The site on the RCK N-terminal domain-containing protein from Dyadobacter posed a mixed chemical problem. Its strands placed methionine and isoleucine side chains among arginines, while a neighbouring helical stretch combined acids, amides and small nonpolar surfaces. An antibody Fv had to cover the greasy patches without burying charged or polar groups unpaired.

Target sequence: MALLIGTVLRMMVKDTTSPKIKRLIIVGQSEDSLTLASVYINTELNMMVHYNLDLQCQQVELAAHSRSYLDHASFVDCSKLKIIDRDELYAIIQNRPEVIIGRIDQQDFEIIKRQITCSPTIKGKIKKRYGFYD

Starting Fv: VH: EVQLVESGGGVVQPGRSLRLSCAASGFTFSDYGMHWVRQAPGRGLEWVAVINGYGDIIHYVDSVKGRFTISRDNSKNTLYLQMNSLRAEDTAVYFCASTKLTDDGLEQYWGQGTLVTVSS VL: DIQMTQSPSSLSASVGDRVTITCRASQSVSFFLNWYQQKPGKAPNLLIFAASSLYSGVPSRFSGSGSGTEFTLTISSLQPEDFAAYYCLQELSTPATFGQGTRLEIK

This is the structural model for those sequences.
Amino acid sequence: MALLIGTVLRMMVKDTTSPKIKRLIIVGQSEDSLTLASVYINTELNMMVHYNLDLQCQQVELAAHSRSYLDHASFVDCSKLKIIDRDELYAIIQNRPEVIIGRIDQQDFEIIKRQITCSPTIKGKIKKRYGFYD
Amino acid sequence: EVQLVESGGGVVQPGRSLRLSCAASGFTFSDYGMHWVRQAPGRGLEWVAVINGYGDIIHYVDSVKGRFTISRDNSKNTLYLQMNSLRAEDTAVYFCASTKLTDDGLEQYWGQGTLVTVSS
Amino acid sequence: DIQMTQSPSSLSASVGDRVTITCRASQSVSFFLNWYQQKPGKAPNLLIFAASSLYSGVPSRFSGSGSGTEFTLTISSLQPEDFAAYYCLQELSTPATFGQGTRLEIK
Repeated sequence: MALLIGTVLRMMVKDTTSPKIKRLIIVGQSEDSLTLASVYINTELNMMVHYNLDLQCQQVELAAHSRSYLDHASFVDCSKLKIIDRDELYAIIQNRPEVIIGRIDQQDFEIIKRQITCSPTIKGKIKKRYGFYD
Repeated sequence: EVQLVESGGGVVQPGRSLRLSCAASGFTFSDYGMHWVRQAPGRGLEWVAVINGYGDIIHYVDSVKGRFTISRDNSKNTLYLQMNSLRAEDTAVYFCASTKLTDDGLEQYWGQGTLVTVSS
Repeated sequence: DIQMTQSPSSLSASVGDRVTITCRASQSVSFFLNWYQQKPGKAPNLLIFAASSLYSGVPSRFSGSGSGTEFTLTISSLQPEDFAAYYCLQELSTPATFGQGTRLEIK
């Protein structure tokens, strides 16, 4: 269970009308252990929010240098948690283990965890459910 | 050009062993998950086993667990299937397949298959 | 194991016809369903992955739809090269399982 936290995946997800390929990081587990929280990694930043509103809490820029799971500089979107069924993810990995593309290091995890914790767009109950405390 | 070429098939008696090989070229082998899929004559397809790029995540269909071993040698760009304690129901064409999901889509390649016949 | 049932088991059609093949799962497989074409003596060829995503190089006359337990492969206008066997594959539940296949024959 805890082995999945910090895992970087590239897999098909459904967050619009059709499935898309996304890179994502598993960042938390629910108290009942049935679901996992993840954040998407995007290669392009769409600035819908002015620079002074989002800089501290919502996006984490990662350079590709020393991060084997990235091809170029990317942005971790900490404004939303994407929930995944735990058993479903295990089965996806068992059927197609190449979906695992790396792991985040502890420094990156702590930065991402802090950004999620201070995000104004994630409800406090959801933060508590997946272990993001103030 | 991408190629996957299976070899090592043949006719064997029940209880005997065979080792299948799948030689890969035209792509970075260690980036791809590798699969064995089999097809009994006149029958449908059956997934058999999978191994990830590093070789540390492996899974089998229940009917072959304990008898078959999937492995890979990334220095030789070769996938293997060691088949022990062969049974008549293992008679099939065995295909290897490689799979990688990229940002632009799925990459999937198949070999042409090698026939294994298990008969007494 | 999740049982995948295809219908019809076989189908006769003419060039130019619209063909629909269905695949039903015994449990939900979400969108983790692939479609394959196989000609005699050849390896399967991937057509559709993730229920509806067209594989690179596959003609646009092929399309996939569905989610959960019911999925459809559609060929909008049959060509001579489309006469083959077709298989669905679920890859959500372990082990991954194929449908029994649909044989598409020239009428």

All structures and binding changes described here were computational predictions, not experimental observations. Heavy- and light-chain residues carry the prefixes H: and L:, and unprefixed residues belong to the target. Numbering is sequential along each chain and follows no antibody scheme.

The first mutant was H:N52D+L:S53L. H:Asn52 in CDR-H2 had rested against Pro97, and L:Ser53 in CDR-L2 had only grazed Met12. Predicted affinity turned out higher than that of the starting design, and both edits were carried forward. H:Asp52 kept the Pro97 contact, and L:Leu53 reached Met12 and Pro19, although L:Leu92 lost Ile92. Leucine plausibly covered this nonpolar patch better than serine, but neither edit was tested alone.

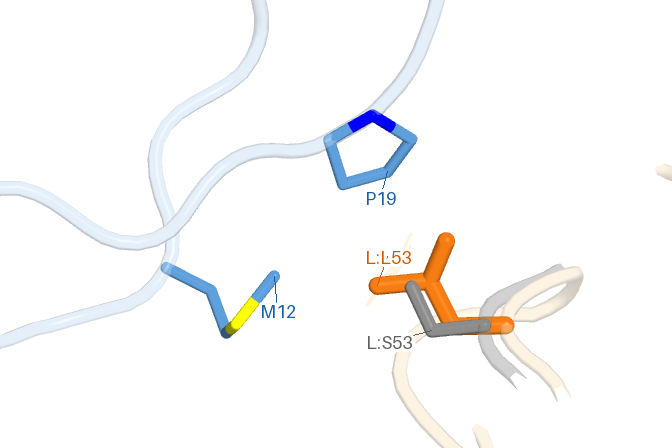
L:S53L beside Met12 and Pro19, with the old side chain gray, the new one orange and target residues blue, as in all close-ups. In every panel, a dashed line is a polar contact in that particular model; the text goes by what most predictions agree on, which may be fewer bonds.

L:S93L replaced a CDR-L3 serine that by then only brushed Ala91 and Asn95. Its predicted effect on binding was favorable, and it joined the best design so far. The backbone of L:Leu93 hydrogen-bonded to Asn95 and L:Leu92 regained Ile92, while L:Leu53 lost Met12. Since the new bond did not involve the side chain, leucine may have helped by settling the loop against the helix.

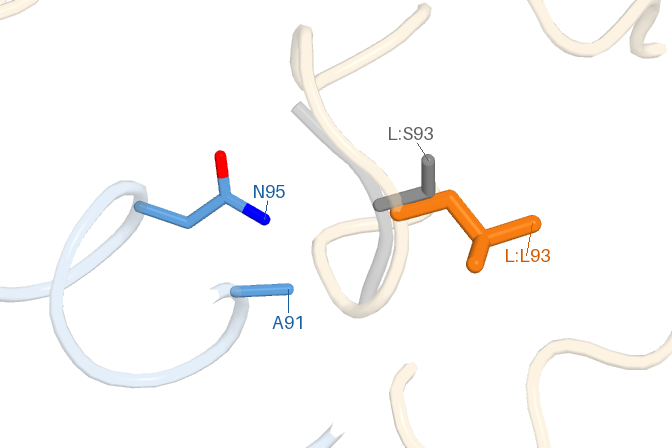
L:S93L with Ala91 and Asn95.

H:G33R+H:L101F altered a CDR-H1 glycine at the margin of Glu98 and a CDR-H3 leucine that lay against Met11, Met12 and Ile21, its backbone bonded to Arg10. With these edits, binding was likely to be far poorer, and they were dropped. The complex could not be modelled reliably, so no new contacts could be read. Both replacements added bulk, and crowding at either position was a possible cause.

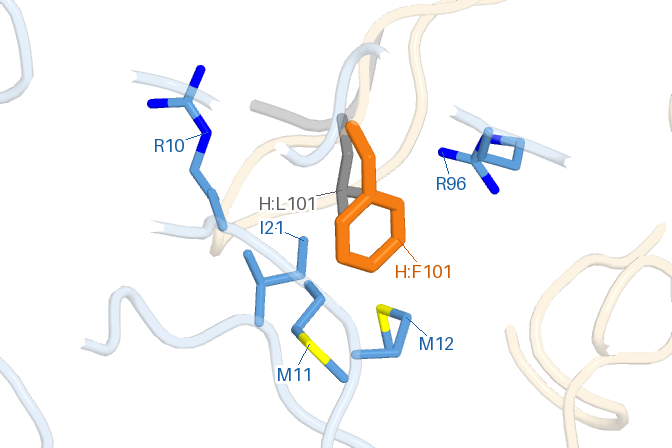
H:L101F laid onto the earlier design's pose, with Arg10, Met11, Met12, Ile21 and Arg96.

L:S30N changed a CDR-L1 serine that made only glancing contact with Lys14. Applied to the best design so far, it was predicted to be about binding-neutral and was not kept. The asparagine merely skimmed Glu88, and H:Thr99 gained contact with Arg96. Exchanging small polar groups at the rim apparently mattered little.

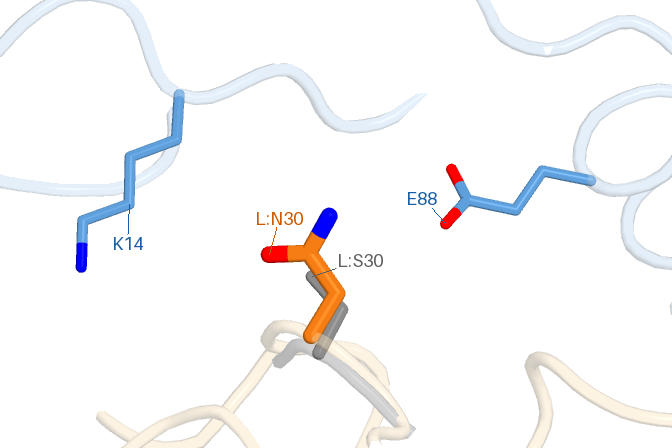
L:S30N with Lys14 and Glu88.

In H:Q108E+L:F32H+L:A96P, the original CDR-H3 glutamine had no persistent target contact, the CDR-L1 phenylalanine leaned on Ile92, and the CDR-L3 alanine just reached Asn95. Computed affinity came out higher, and all three edits were retained. H:Glu108 formed a salt bridge with Arg96, L:His32 preserved the Ile92 contact, and L:Pro96 sat against Asn95, to which L:Thr94 gained a hydrogen bond. Charge pairing and a proline-stiffened loop were both reasonable explanations, and their shares could not be separated.

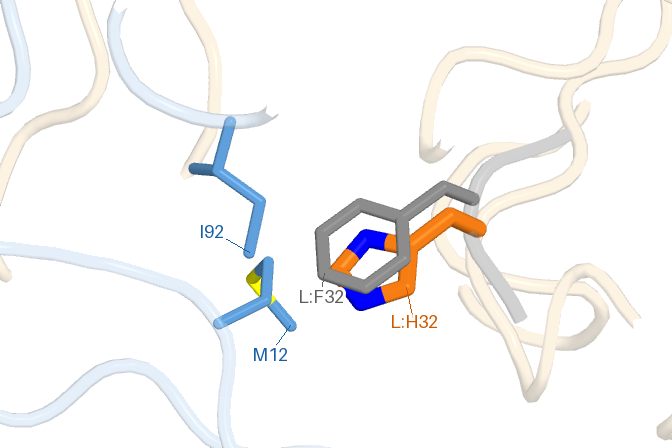
L:F32H with Met12 and Ile92.

L:S52I+L:E91T replaced a CDR-L2 serine at the edge of Pro19 and a CDR-L3 glutamate that lay along Arg96 in a salt bridge, its backbone bonded to Asn95. The computed verdict on binding was unfavorable, and the pair was discarded. L:Ile52 met Ser18 and Pro19, but L:Leu53 lost Pro19. L:Thr91 kept only the backbone bond, and the H:Glu108 salt bridge also disappeared. Leaving Arg96 without either acidic partner probably cost more than the isoleucine supplied.

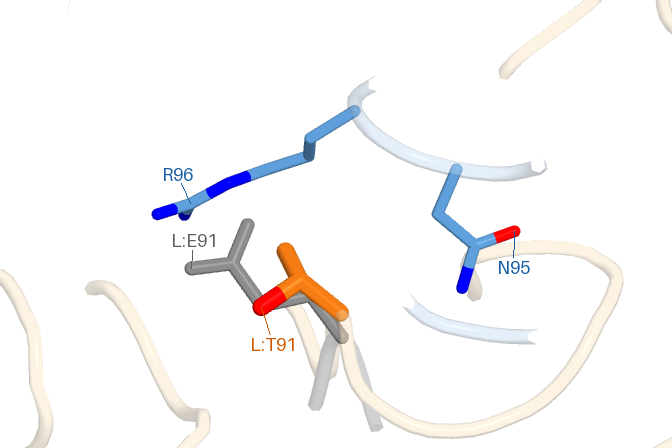
L:E91T with Asn95 and Arg96.

H:L101N+H:G105D changed the leucine seated on Met11, Met12 and Ile21, along with a CDR-H3 glycine that grazed Ile21. Binding was expected to be comparable, so the best design so far stood. H:Asn101 gave up the methionines but kept Ile21 and the backbone bond to Arg10, and added hydrogen bonds to the Arg10 backbone and to Arg96. H:Asp105 remained marginal. Elsewhere, L:Leu53 regained Met12, while Arg96 lost its bridge to H:Glu108 and its packing with L:Glu91. Polar bonds from a side chain of similar size may have offset the losses.

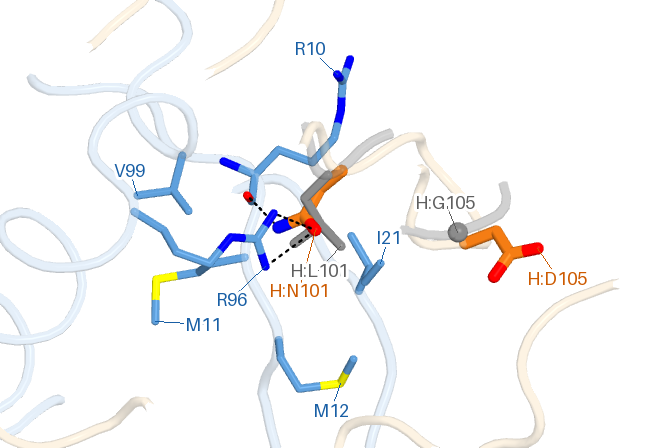
H:L101N+H:G105D with Arg10, Met11, Met12, Ile21, Arg96 and Val99.

H:L101R+H:D104N+H:L106Y altered the same leucine and two CDR-H3 residues that lightly touched Ile21 and Arg96, respectively. In the model, this combination strongly disfavored binding, and it was not adopted. H:Arg101 retained the backbone bond to Arg10 but traded Met11, Met12 and Ile21 for Val99, bringing its positive charge close to Arg96. H:Asn104 had no lasting contact, and H:Tyr106 lay against Ile21. Lost packing and repulsion were likely contributors, as was removing an acid from a loop facing arginines.

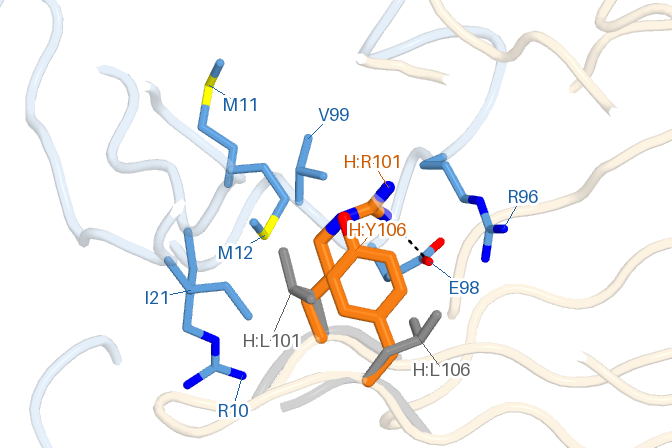
H:L101R+H:L106Y with Arg10, Met11, Met12, Ile21, Arg96, Glu98 and Val99.

H:D103Y+L:L93D replaced a CDR-H3 aspartate that was salt-bridged to Arg10 and Arg23, though close to Asp71, and the leucine whose backbone bonded to Asn95. Predicted affinity proved lower, and neither edit was kept. H:Tyr103 only brushed Arg10 and Ile21. L:Asp93 maintained the backbone bond, but L:Leu92 lost Ile92. The missing salt bridges were the most evident explanation, although an acid near the helix bearing Asp87 and Glu88 could also have contributed.

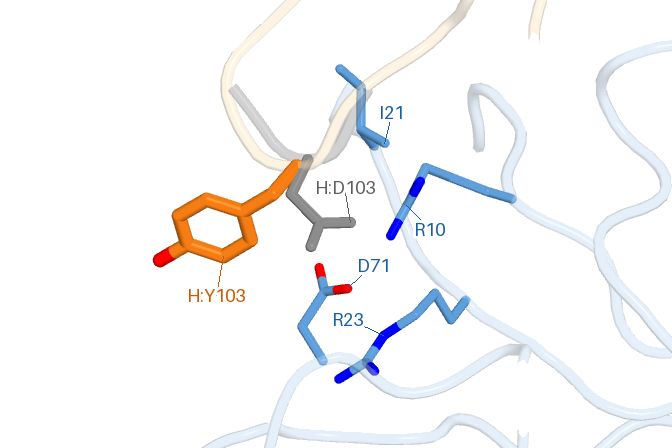
H:D103Y with Arg10, Ile21, Arg23 and Asp71.

H:D104W+L:F31A+L:L93E changed the aspartate at the fringe of Ile21, a CDR-L1 phenylalanine spanning Met12, Val13, Lys14 and Pro19, and again the leucine bonded to Asn95. The predicted effect on binding was highly unfavorable, and the mutant was set aside. H:Trp104 scarcely engaged Ile21, L:Ala31 made no stable contact, and L:Leu53 lost Pro19, while L:Glu93 kept the backbone bond. Removing the ring probably uncovered a broad nonpolar surface, though the other edits may have added to the cost.

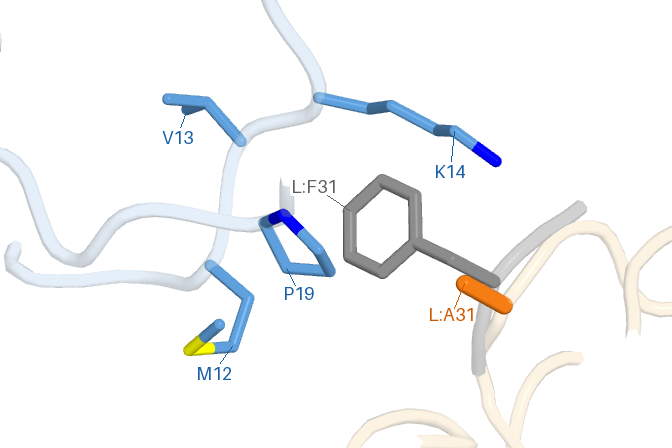
L:F31A with Met12, Val13, Lys14 and Pro19.

L:N34S shortened a CDR-L1 asparagine that had only faint contact with Arg96. Modelled binding was likely to be comparable, and the edit was not carried forward. The serine made no consistent target contact, suggesting that the original amide had contributed little.

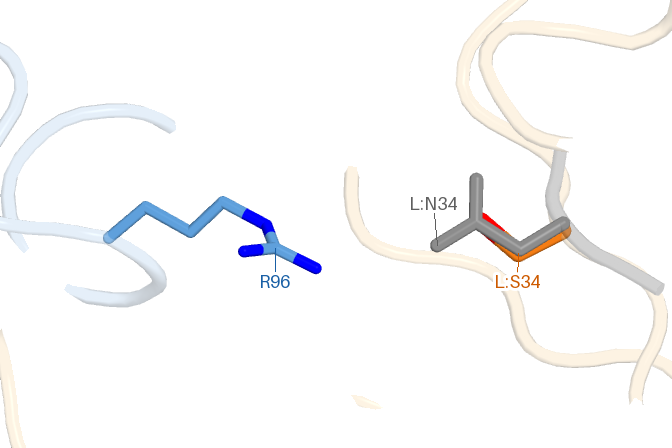
L:N34S with Arg96.

L:L53N+L:T94Y+L:P96S replaced the leucine on Pro19, a CDR-L3 threonine hydrogen-bonded to Gln94 and Asn95, and the proline against Asn95. Together they were predicted to disfavor binding heavily and were rejected. No dependable binding arrangement emerged, so new contacts could not explain the result. Lost nonpolar cover, a bulky ring in place of a compact hydrogen-bonding group, and a looser loop were all possible causes.

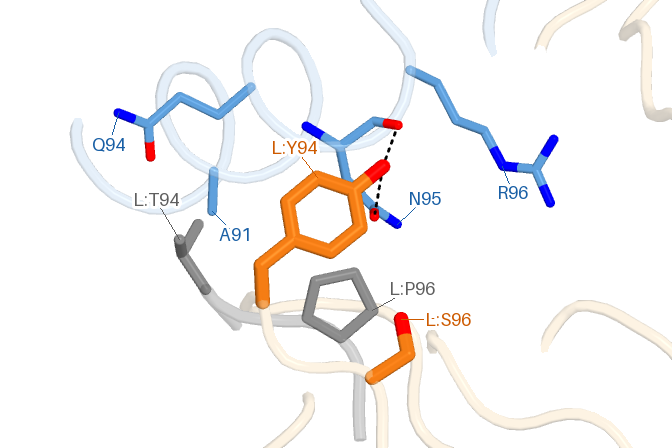
L:T94Y+L:P96S with Ala91, Gln94, Asn95 and Arg96.

H:V50F+L:L93W enlarged a CDR-H2 valine that touched Pro97 and the leucine whose backbone bonded to Asn95. Computed affinity turned out higher, and both edits entered the best design so far. H:Phe50 stayed on Pro97, while L:Trp93 spread across Asp87, Glu88 and Ala91, and the backbone bond to Asn95 passed to L:Leu92. H:His59 gained a hydrogen bond to the Gln94 backbone, and the H:Leu101 backbone gained one to Glu98. H:Thr99 lost its bond to Glu98, and Arg96 lost the H:Glu108 bridge and its packing with L:Glu91. Broader aromatic cover of the helical region plausibly outweighed these losses, though neither ring could be credited alone.

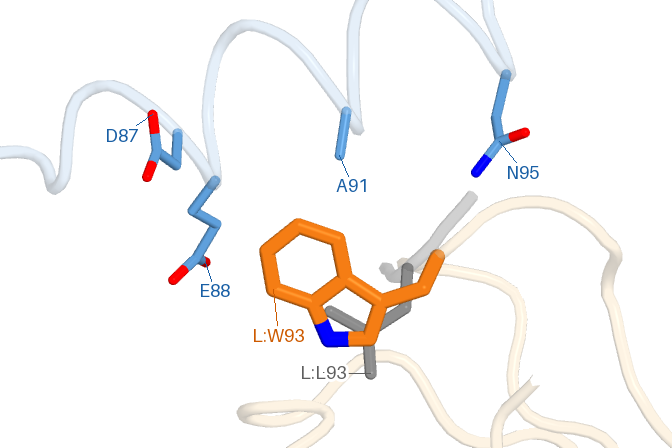
L:L93W with Asp87, Glu88, Ala91 and Asn95.

H:D103M+L:L92F replaced the aspartate paired with Arg10 and Arg23 and a CDR-L3 leucine lying against Glu88 and Ile92. The predicted effect on binding was unfavorable, and the edits were dropped. H:Met103 lay along Arg10, Ile21 and Arg23 but could not pair with the charges. L:Phe92 kept Glu88 and the backbone bond to Asn95 but exchanged Ile92 for Ala91. H:His59 no longer rested on Gln94, nor L:Trp93 on Asp87. As with tyrosine at H:103, losing the carboxylate was a likely cause, again confounded by a second edit.

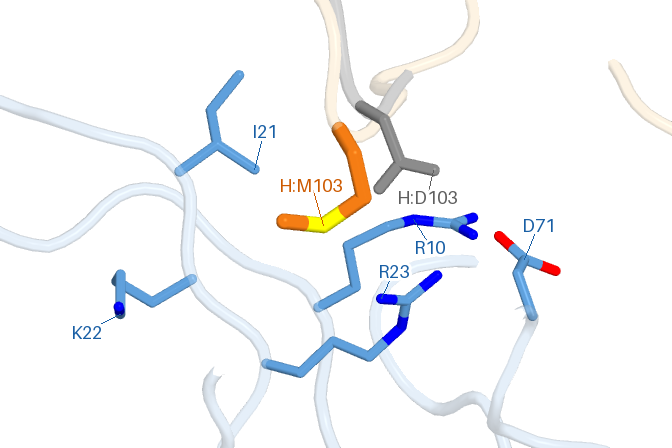
H:D103M with Arg10, Ile21, Lys22, Arg23 and Asp71.

The best design overall was the H:V50F+L:L93W mutant, which differed from the start by H:V50F+H:N52D+H:Q108E+L:F32H+L:S53L+L:S93W+L:A96P. Its interface was modelled with confidence, and it was predicted to bind far better than the starting Fv.

Final Fv: VH: EVQLVESGGGVVQPGRSLRLSCAASGFTFSDYGMHWVRQAPGRGLEWVAFIDGYGDIIHYVDSVKGRFTISRDNSKNTLYLQMNSLRAEDTAVYFCASTKLTDDGLEEYWGQGTLVTVSS VL: DIQMTQSPSSLSASVGDRVTITCRASQSVSFHLNWYQQKPGKAPNLLIFAASLLYSGVPSRFSGSGSGTEFTLTISSLQPEDFAAYYCLQELWTPPTFGQGTRLEIK

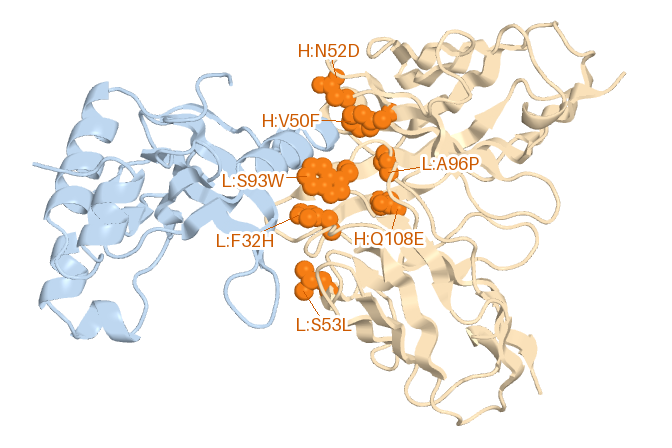
The whole final complex, with the target pale blue, the binder pale orange and side chains differing from the start shown as orange spheres.

Taken together, the predictions favored nonpolar cover over Met12 and Pro19, supplied by an aromatic ring at L:31 and leucine at L:53, with L:Phe49 and L:Ala50 alongside. They favored acids facing the arginines, at H:103 for Arg10 and Arg23 and at L:91 for Arg96, whereas the H:Glu108 bridge appeared dispensable. H:101 suited a medium-sized, uncharged residue, leucine or asparagine, with its backbone bonded to Arg10. Along the helical region, the favored arrangement had a large hydrophobic side chain at L:93, leucine at L:92, threonine at L:94 and proline at L:96 around Asn95, and phenylalanine at H:50 on Pro97. Small polar exchanges at L:30 and L:34 offered little. The changes to avoid, all inferred from combined edits, were removing the acids at H:103 or L:91, stripping the ring from L:31, placing an acid at L:93, and introducing bulky or positive side chains at H:33, H:101 or L:94.